An aspartate on a helix stands out at this site on acylpyruvase from Ignavibacteria, where a nanobody meets the helix and the loops beside it. Every structure and binding outcome here is a prediction, untested by experiment.

The target sequence is: MNAEVPGNTAVGKGEPIIFLKPPTAILREGKPIRYPSLTKSLHHELELVALLGGGPPGAPADVRVLGYGIGLDMTLRDVQERMKAKGLPWAVAKGFDGSAPVSDFVPAESIPDPVHLEMRLSVNGRLRQHGSTGDMIFTVDEIISYLSGIFTLRPGDLIFTGTPSGVGPVVPGDEIVGEISGIGRVSFRVE

The starting nanobody is: QVQLQESGGGLVQAGGSLRLSCTASGRTSIINTMGWFRQAPGKDREFVAAINRFLGTTDNAGSVKGRFTISRDNAKNTVYLQMNSLKPEDTAVYYCAARMGPLTEDSMDKAYWGQGTQVTVSS

Computed backbone of the complex, before any changes:
Amino acid sequence: MNAEVPGNTAVGKGEPIIFLKPPTAILREGKPIRYPSLTKSLHHELELVALLGGGPPGAPADVRVLGYGIGLDMTLRDVQERMKAKGLPWAVAKGFDGSAPVSDFVPAESIPDPVHLEMRLSVNGRLRQHGSTGDMIFTVDEIISYLSGIFTLRPGDLIFTGTPSGVGPVVPGDEIVGEISGIGRVSFRVE
Amino acid sequence: QVQLQESGGGLVQAGGSLRLSCTASGRTSIINTMGWFRQAPGKDREFVAAINRFLGTTDNAGSVKGRFTISRDNAKNTVYLQMNSLKPEDTAVYYCAARMGPLTEDSMDKAYWGQGTQVTVSS
């Protein structure tokens, strides 16, 4: 994901594209990603995930990053493309049950430089996505500050921060393994 | 972790103009909104204007609408307050503020602050 969004001079980089996933999208390791019947094109998207906590005492900040984890932004690509073509919201394509598989989190203190982490995703042992959080158009700080101007962020919120190139389809029977340096790995089977 | 430095205050005659600048340094990536408050002698600090770093949208207090314009230069982490048609009641110490979220009079305890710059409008 290495694109500057030209044309909106108000910010200089353009604006981040934001989707909301409901709590029912969250999937913990040990449970499978269910292939939804409404799609023929389920895609993986490996993402660094920031877990928010409350701001430090006495500091002028509403929230802070409490921890980092590994997440998948599972996407119904055919549904998303149809929604894009009609100018419609992407909630069905991004917010279905199990669309946010996520690892356990490591403390933010153990990741002092979250913009220099290597990211890898494999499907059935074959590398599909490989990149760095350094390639993100918007840093974690920038995403949080952008969202804080629009939403009330709270402790416990999760921020999926974007995905490197190489997104692509999975099918029932596939095993997805995501790895981010300093955090670890996460594994999910598609059923 | 964010430091704010104001400049541009001074003495000006009623009807005149003045431009304030505020430059942010430090961990500026956490800042959504920058803006200005002012405090006249014997009065509470009051909101003047704010600008959203990402959207470029602005909010101005009613008392300064049409006279004051807030703008930004994100490359320099700087906001500007162009103050036109100045009146004696605009006399105050003007404070730059920056915050993770929206700037309002209810969020002042959650903002970073500059040291202030005096603006004096003579009749």
């Amino acid at each position: 994901m290495n694109a500057e969004v030209p044309g909106n001079t108000a910010v200089g980089k353009g604006e981040p594209i934001i989707f909301l996933k409901p709590p029912t999208a969250i999937l913990r390791e040990g449970k499978p990603i269910r292939y939804p019947s409404l799609t023929k094109s389920l895609h993986h998207e490996l993402e660094l995930v920031a877990l928010l906590g409350g701001g430090p005492p006495g500091a002028p900040a509403d929230v802070r990053v409490l921890g980092y984890g590994i997440g998948l932004d599972m996407t119904l690509r055919d549904v998303q493309e149809r929604m894009k073509a009609k100018g419609l919201p992407w909630a069905v394509a991004k917010g279905f049950d199990g669309s946010a598989p996520v690892s356990d989190f490591v403390p933010a203190e153990s990741i002092p430089d979250p913009v220099h982490l290597e990211m890898r995703l494999s499907v059935n042992g074959r590398l599909r996505q490989h990149g760095s959080t350094g390639d993100m158009i918007f840093t974690v700080d920038e995403i949080i500050s952008y969202l804080s101007g629009i939403f009330t962020l709270r402790p416990g919120d999760l921020i999926f921060t974007g995905t490197p190139s190489g997104v692509g389809p999975v099918v029932p029977g596939d095993e997805i393994v995501g790895e981010i340096s300093g955090i670890g790995r996460v594994s999910f089977r598609v059923e | 972790q964010v430091q704010l430095q104001e400049s541009g205050g001074g003495l000006v005659q009623a009807g005149g103009s003045l431009r304030l600048s505020c430059t942010a340094s430090g961990r500026t990536s956490i800042i959504n909104t920058m803006g200005w408050f002012r405090q006249a002698p014997g009065k509470d600090r009051e909101f003047v204007a704010a600008i959203n770093r990402f959207l470029g949208t602005t909010d101005n207090a009613g008392s300064v609408k049409g006279r004051f314009t807030i703008s930004r230069d994100n490359a320099k982490n700087t906001v500007y307050l162009q103050m036109n048609s100045l009146k004696p009641e605009d006399t105050a110490v003007y404070y730059c503020a920056a915050r993770m979220g929206p700037l309002t009079e209810d969020s002042m305890d959650k903002a970073y602050w500059g040291q202030g710059t005096q603006v004096t409008v003579s009749s």

Numbering runs sequentially along each chain, with no antibody scheme. The aspartate is the target's D141. Each design is compared with the parent sequence, the best so far.

How does S to R at position 29 alter the interaction? This CDR1 serine hydrogen-bonds to the target's D141 and, through its backbone, to S145. The predicted interaction is greatly diminished, so the parent stays. No reliable pose emerges; perhaps this parent cannot accommodate the longer side chain.

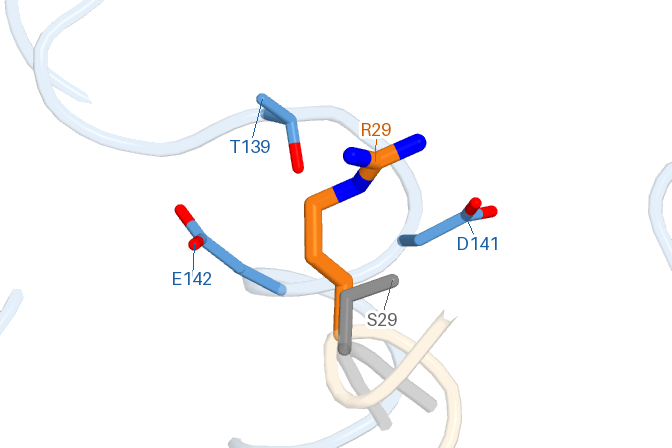
S to R at position 29 near target T139, D141 and E142, with the old side chain gray, the new one orange and target residues blue. Only one of the repeated predictions is pictured each time, with dashes for its possible hydrogen bonds; the text goes by what most predictions agree on, which may be fewer bonds.

What comes of N to G at position 32? This CDR1 asparagine rests against target S145 and hydrogen-bonds to its backbone. Predicted binding improves, and this becomes the parent sequence. Glycine only grazes S145, while binder S29 now packs against D141 and binder L55 eases off target E15. Removing the side chain may let CDR1 settle better against the helix.

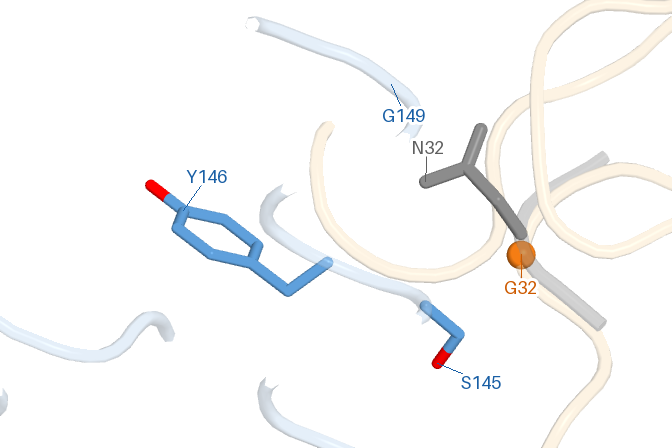
N to G at position 32, with target S145, Y146 and G149.

Does P to E at position 102 favour or disfavour binding? This CDR3 proline skims the target's S148 and G149. The mutation disfavours binding in the model and is dropped. Glutamate makes the same faint contact, so the cost may lie in losing proline's restraint on the loop.

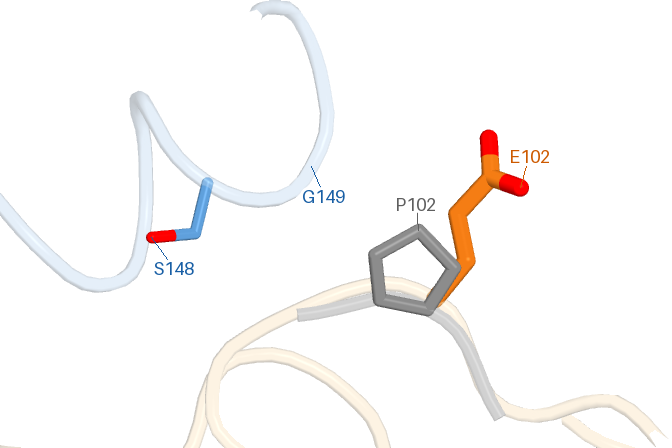
P to E at position 102, with target S148 and G149.

Is F to W at position 54 bad news? This CDR2 phenylalanine lies against target F138, E142, S145 and Y146. No, predicted binding rises, and the mutation is kept. Tryptophan still packs on F138, E142 and Y146, and hydrogen-bonds to S145. Binder I30 also gains contact with target I144, and binder M100 with V63. A broader ring with a hydrogen-bond donor seems to suit this partly aromatic, partly polar patch.

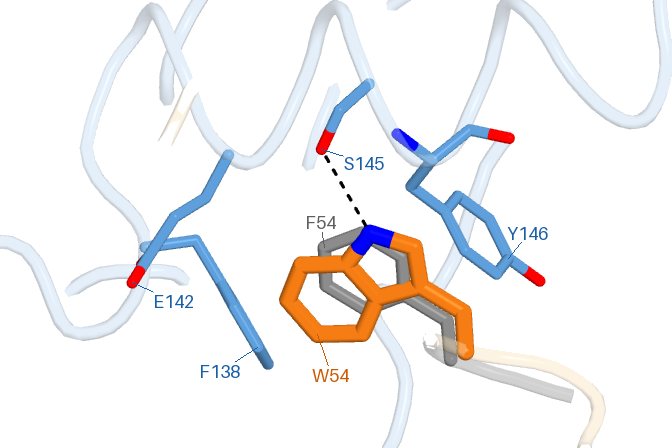
F to W at position 54, with target F138, E142, S145 and Y146.

Would L to E at position 55, with Y to N at position 112, bind better or worse? The CDR2 leucine brushes target E15 and Y146, and the CDR3 tyrosine packs against P60. Far worse, by prediction, so the parent stands. The model finds no trustworthy pose. Repulsion from E15 or lost ring packing on P60 could be responsible.

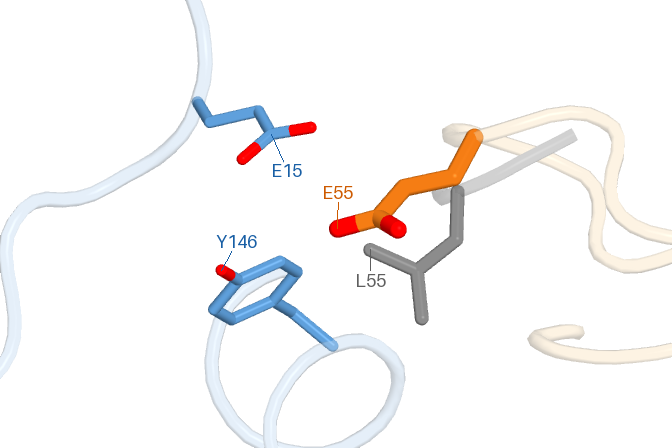
L to E at position 55, laid onto the parent's pose, with target E15 and Y146.

Does K to P at position 110 reduce binding? This CDR3 lysine lightly touches the target loop from A59 to D62. Yes, computed binding falls, and lysine stays. Proline packs against G58 and A59, and binder R99 and M100 gain contacts on that loop, but binder I30 loses target I144. The added contacts may not repay that loss and the removal of a positive charge near D62.

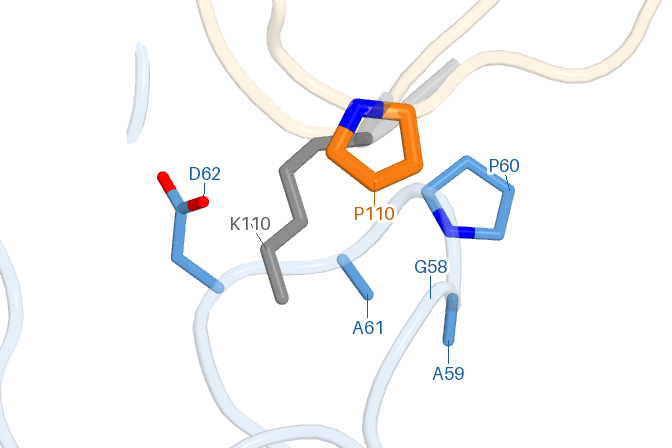
K to P at position 110, with target G58 through D62.

How do K to S at position 110 and Y to E at position 112 alter the interaction? The lysine skims the same target loop, and the tyrosine rests on P60. The modelled interaction is much diminished, and neither is kept. The new residues make similar contacts, and binder M100 gains a backbone hydrogen bond with P60 and packing on A61, but I30 again loses I144. Together the mutations make the binder more negative near target D62, a plausible cost.

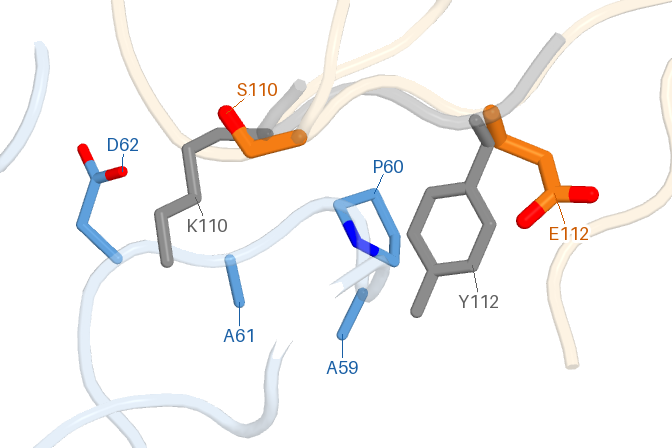
K to S at position 110 and Y to E at position 112, with target A59 through D62.

What comes of S to R at position 29 together with S to N at position 107? S29 packs on and hydrogen-bonds to target D141, with a backbone bond to S145; S107 in CDR3 has no steady contact. The prediction is an improvement, and both enter the parent sequence. R29 keeps the backbone bond, packs against T139 and E142, and forms a salt bridge with E142. Binder M100 gains A61, while N107 makes no lasting contact. The salt bridge is an appealing explanation, but arginine alone fared badly earlier, so G32, W54 or N107 may supply the setting it needs.

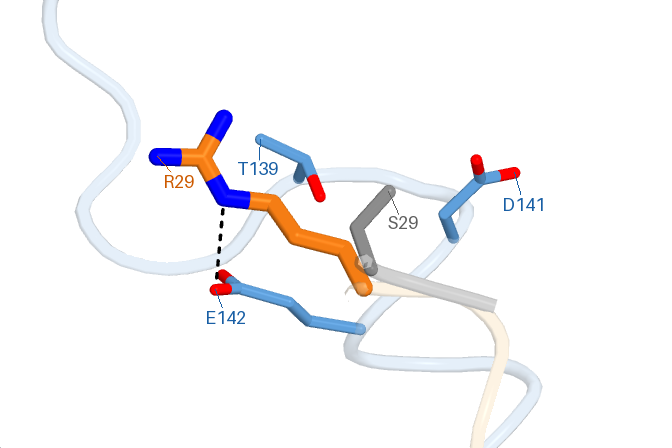
S to R at position 29, with target T139, D141 and E142.

Do I to R at position 30 and W to R at position 54 favour binding? The CDR1 isoleucine packs on target D141 and I144. The tryptophan covers E15, P16, F138, E142 and Y146 and bonds to S145. The pair strongly disfavours predicted binding and is discarded. No convincing pose remains. Acidic neighbours apparently cannot compensate for lost hydrophobic packing, though neither mutation is tested alone.

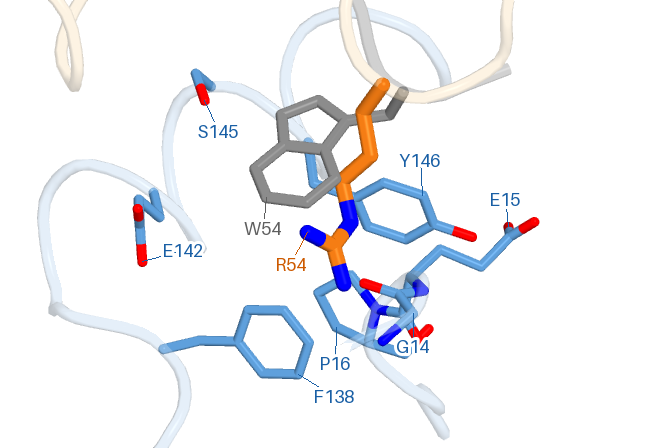
W to R at position 54, laid onto the parent's pose, with target residues including F138, E142, S145 and Y146.

Are R to N at position 27 and P to Y at position 102 bad news? The CDR1 arginine forms a salt bridge with target D141, and the proline grazes S148. Yes, modelled binding suffers badly, so the parent remains. N27 hardly reaches D141, and Y102 only grazes S148. The broken salt bridge is a likely cause, but replacing this proline was also costly on its own.

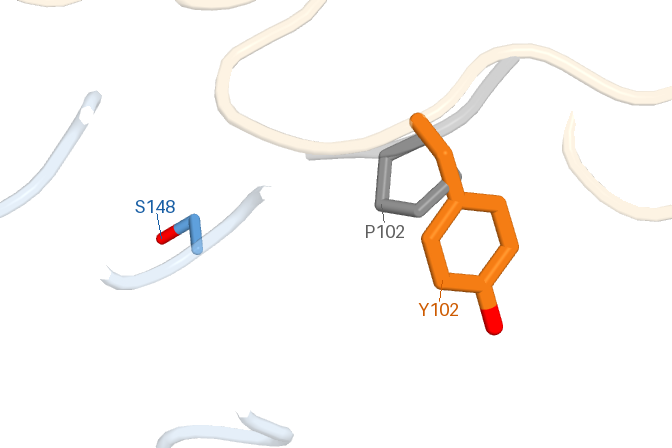
P to Y at position 102, with target S148.

Would R to H at position 53 bind better or worse? This CDR2 arginine forms a salt bridge with target E142. Neither: the prediction is about the same, and arginine stays. Histidine has no steady target contact. The bridge may be dispensable because binder R29 also pairs with E142.

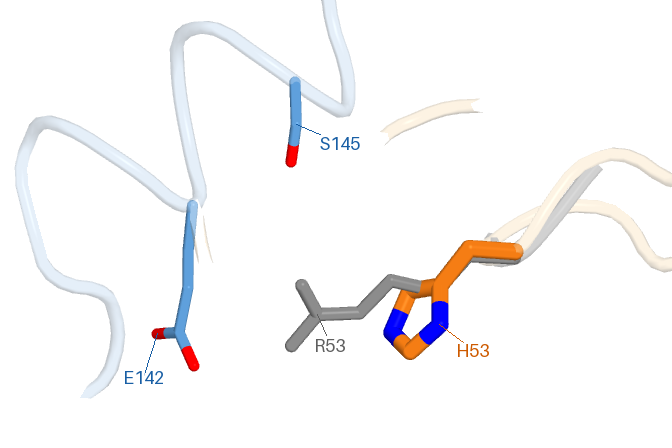
R to H at position 53, with target E142 and S145.

Do N to V at position 52 and Y to R at position 112 reduce binding? The CDR2 asparagine just reaches target G149, and the tyrosine lies on P60. Yes, predicted binding drops sharply, and both are set aside. The model cannot place the binder with confidence. Every design replacing Y112 fares much worse, suggesting that its ring matters, although each carries another mutation.

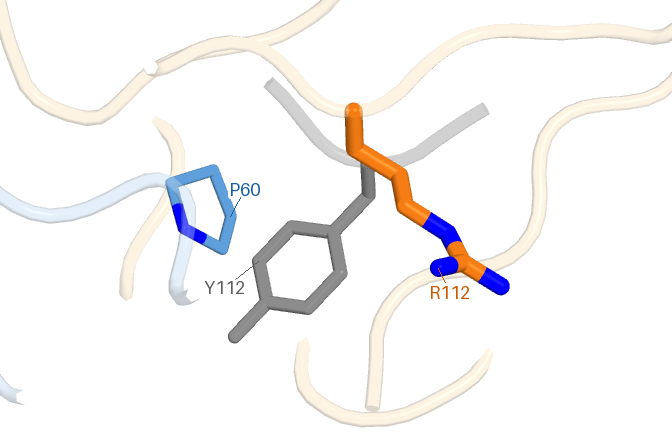
Y to R at position 112, with target P60.

How does R to H at position 29 alter the interaction? The arginine packs against target T139 and E142, pairs with E142's charge and bonds to S145 through its backbone. The computed interaction is diminished, so arginine remains. Histidine keeps the backbone bond and packs on and hydrogen-bonds to E142, but loses T139 and the salt bridge. In this parent, reach and positive charge both appear useful.

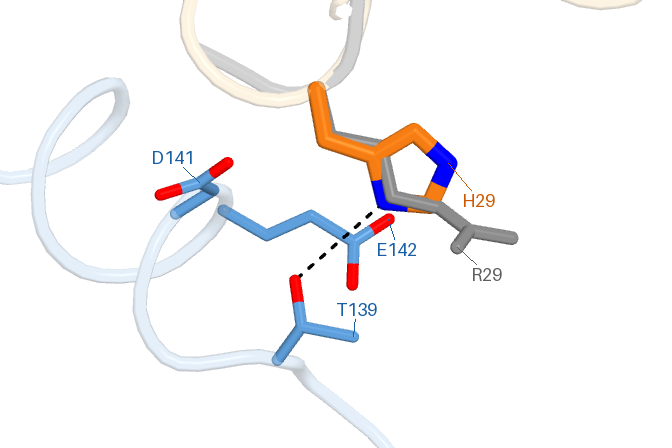
R to H at position 29, with target T139, D141 and E142.

What comes of K to T at position 110? The lysine still only brushes target A59 through D62. Predicted binding is reduced, and the parent is unchanged. Threonine faintly touches P60 and D62. Such light contacts explain little, but every replacement here removes a positive charge near D62, which may matter even at a distance.

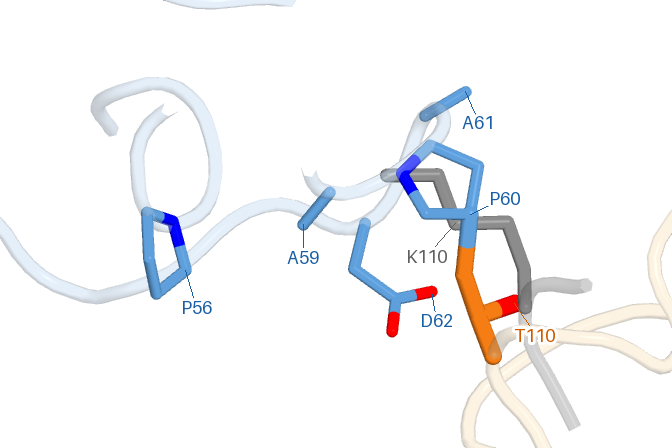
K to T at position 110, with target P56 and A59 through D62.

Does M to R at position 100 favour or disfavour binding? This CDR3 methionine packs against target A61, D62, V63 and I144. The mutation strongly disfavours modelled binding and is dropped. Arginine still touches I144, hydrogen-bonds to V63's backbone and forms a salt bridge with D141, but packing on the loop is lost, as is binder I30's contact with I144. New polar bonds seem a poor exchange for a nonpolar fit here.

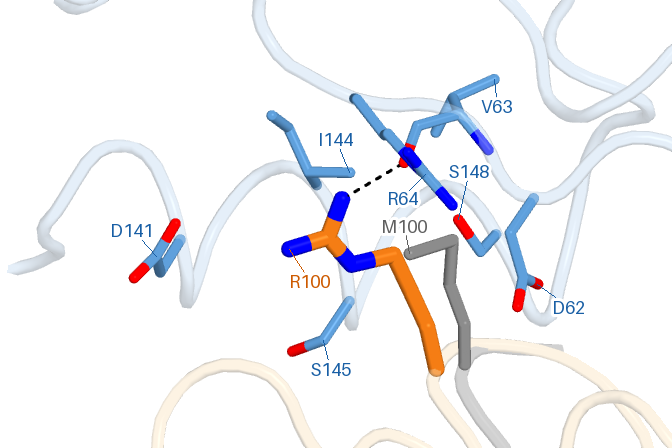
M to R at position 100, with target residues including D62, V63, D141 and I144.

The best design carries S to R at position 29, N to G at position 32, F to W at position 54 and S to N at position 107. It is predicted to bind far better than the start, with a confidently modelled interface.

Its sequence is: QVQLQESGGGLVQAGGSLRLSCTASGRTRIIGTMGWFRQAPGKDREFVAAINRWLGTTDNAGSVKGRFTISRDNAKNTVYLQMNSLKPEDTAVYYCAARMGPLTEDNMDKAYWGQGTQVTVSS

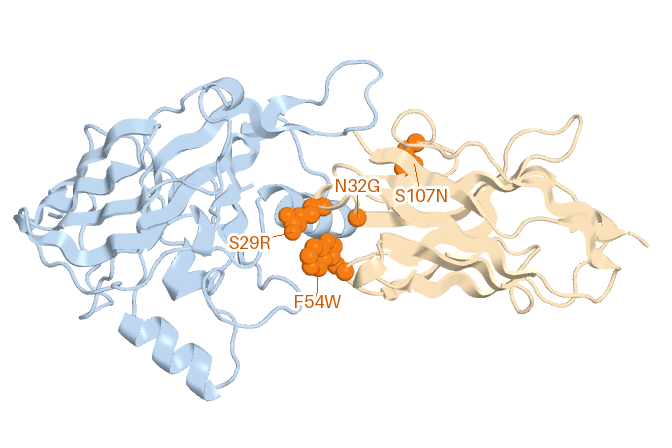
The final complex, with the target pale blue, the binder pale orange and side chains that differ from the start as orange spheres.

The predictions favour positive side chains facing this target's acids: binder R27 at D141, R99 at D62, and R29 at E142, the last only alongside the other retained mutations. Binder R53 also reaches E142 but appears replaceable. Packing comes from binder W54 over target F138 and Y146, I30 and M100 around I144, and Y112 on P60, so these positions seem to want aromatic or nonpolar side chains. The models also prefer glycine at binder position 32, proline at 102 and lysine at 110, despite their slight contacts. They argue against adding negative charge near the target's acids, and against trading hydrophobic packing for arginine simply because an acid lies nearby.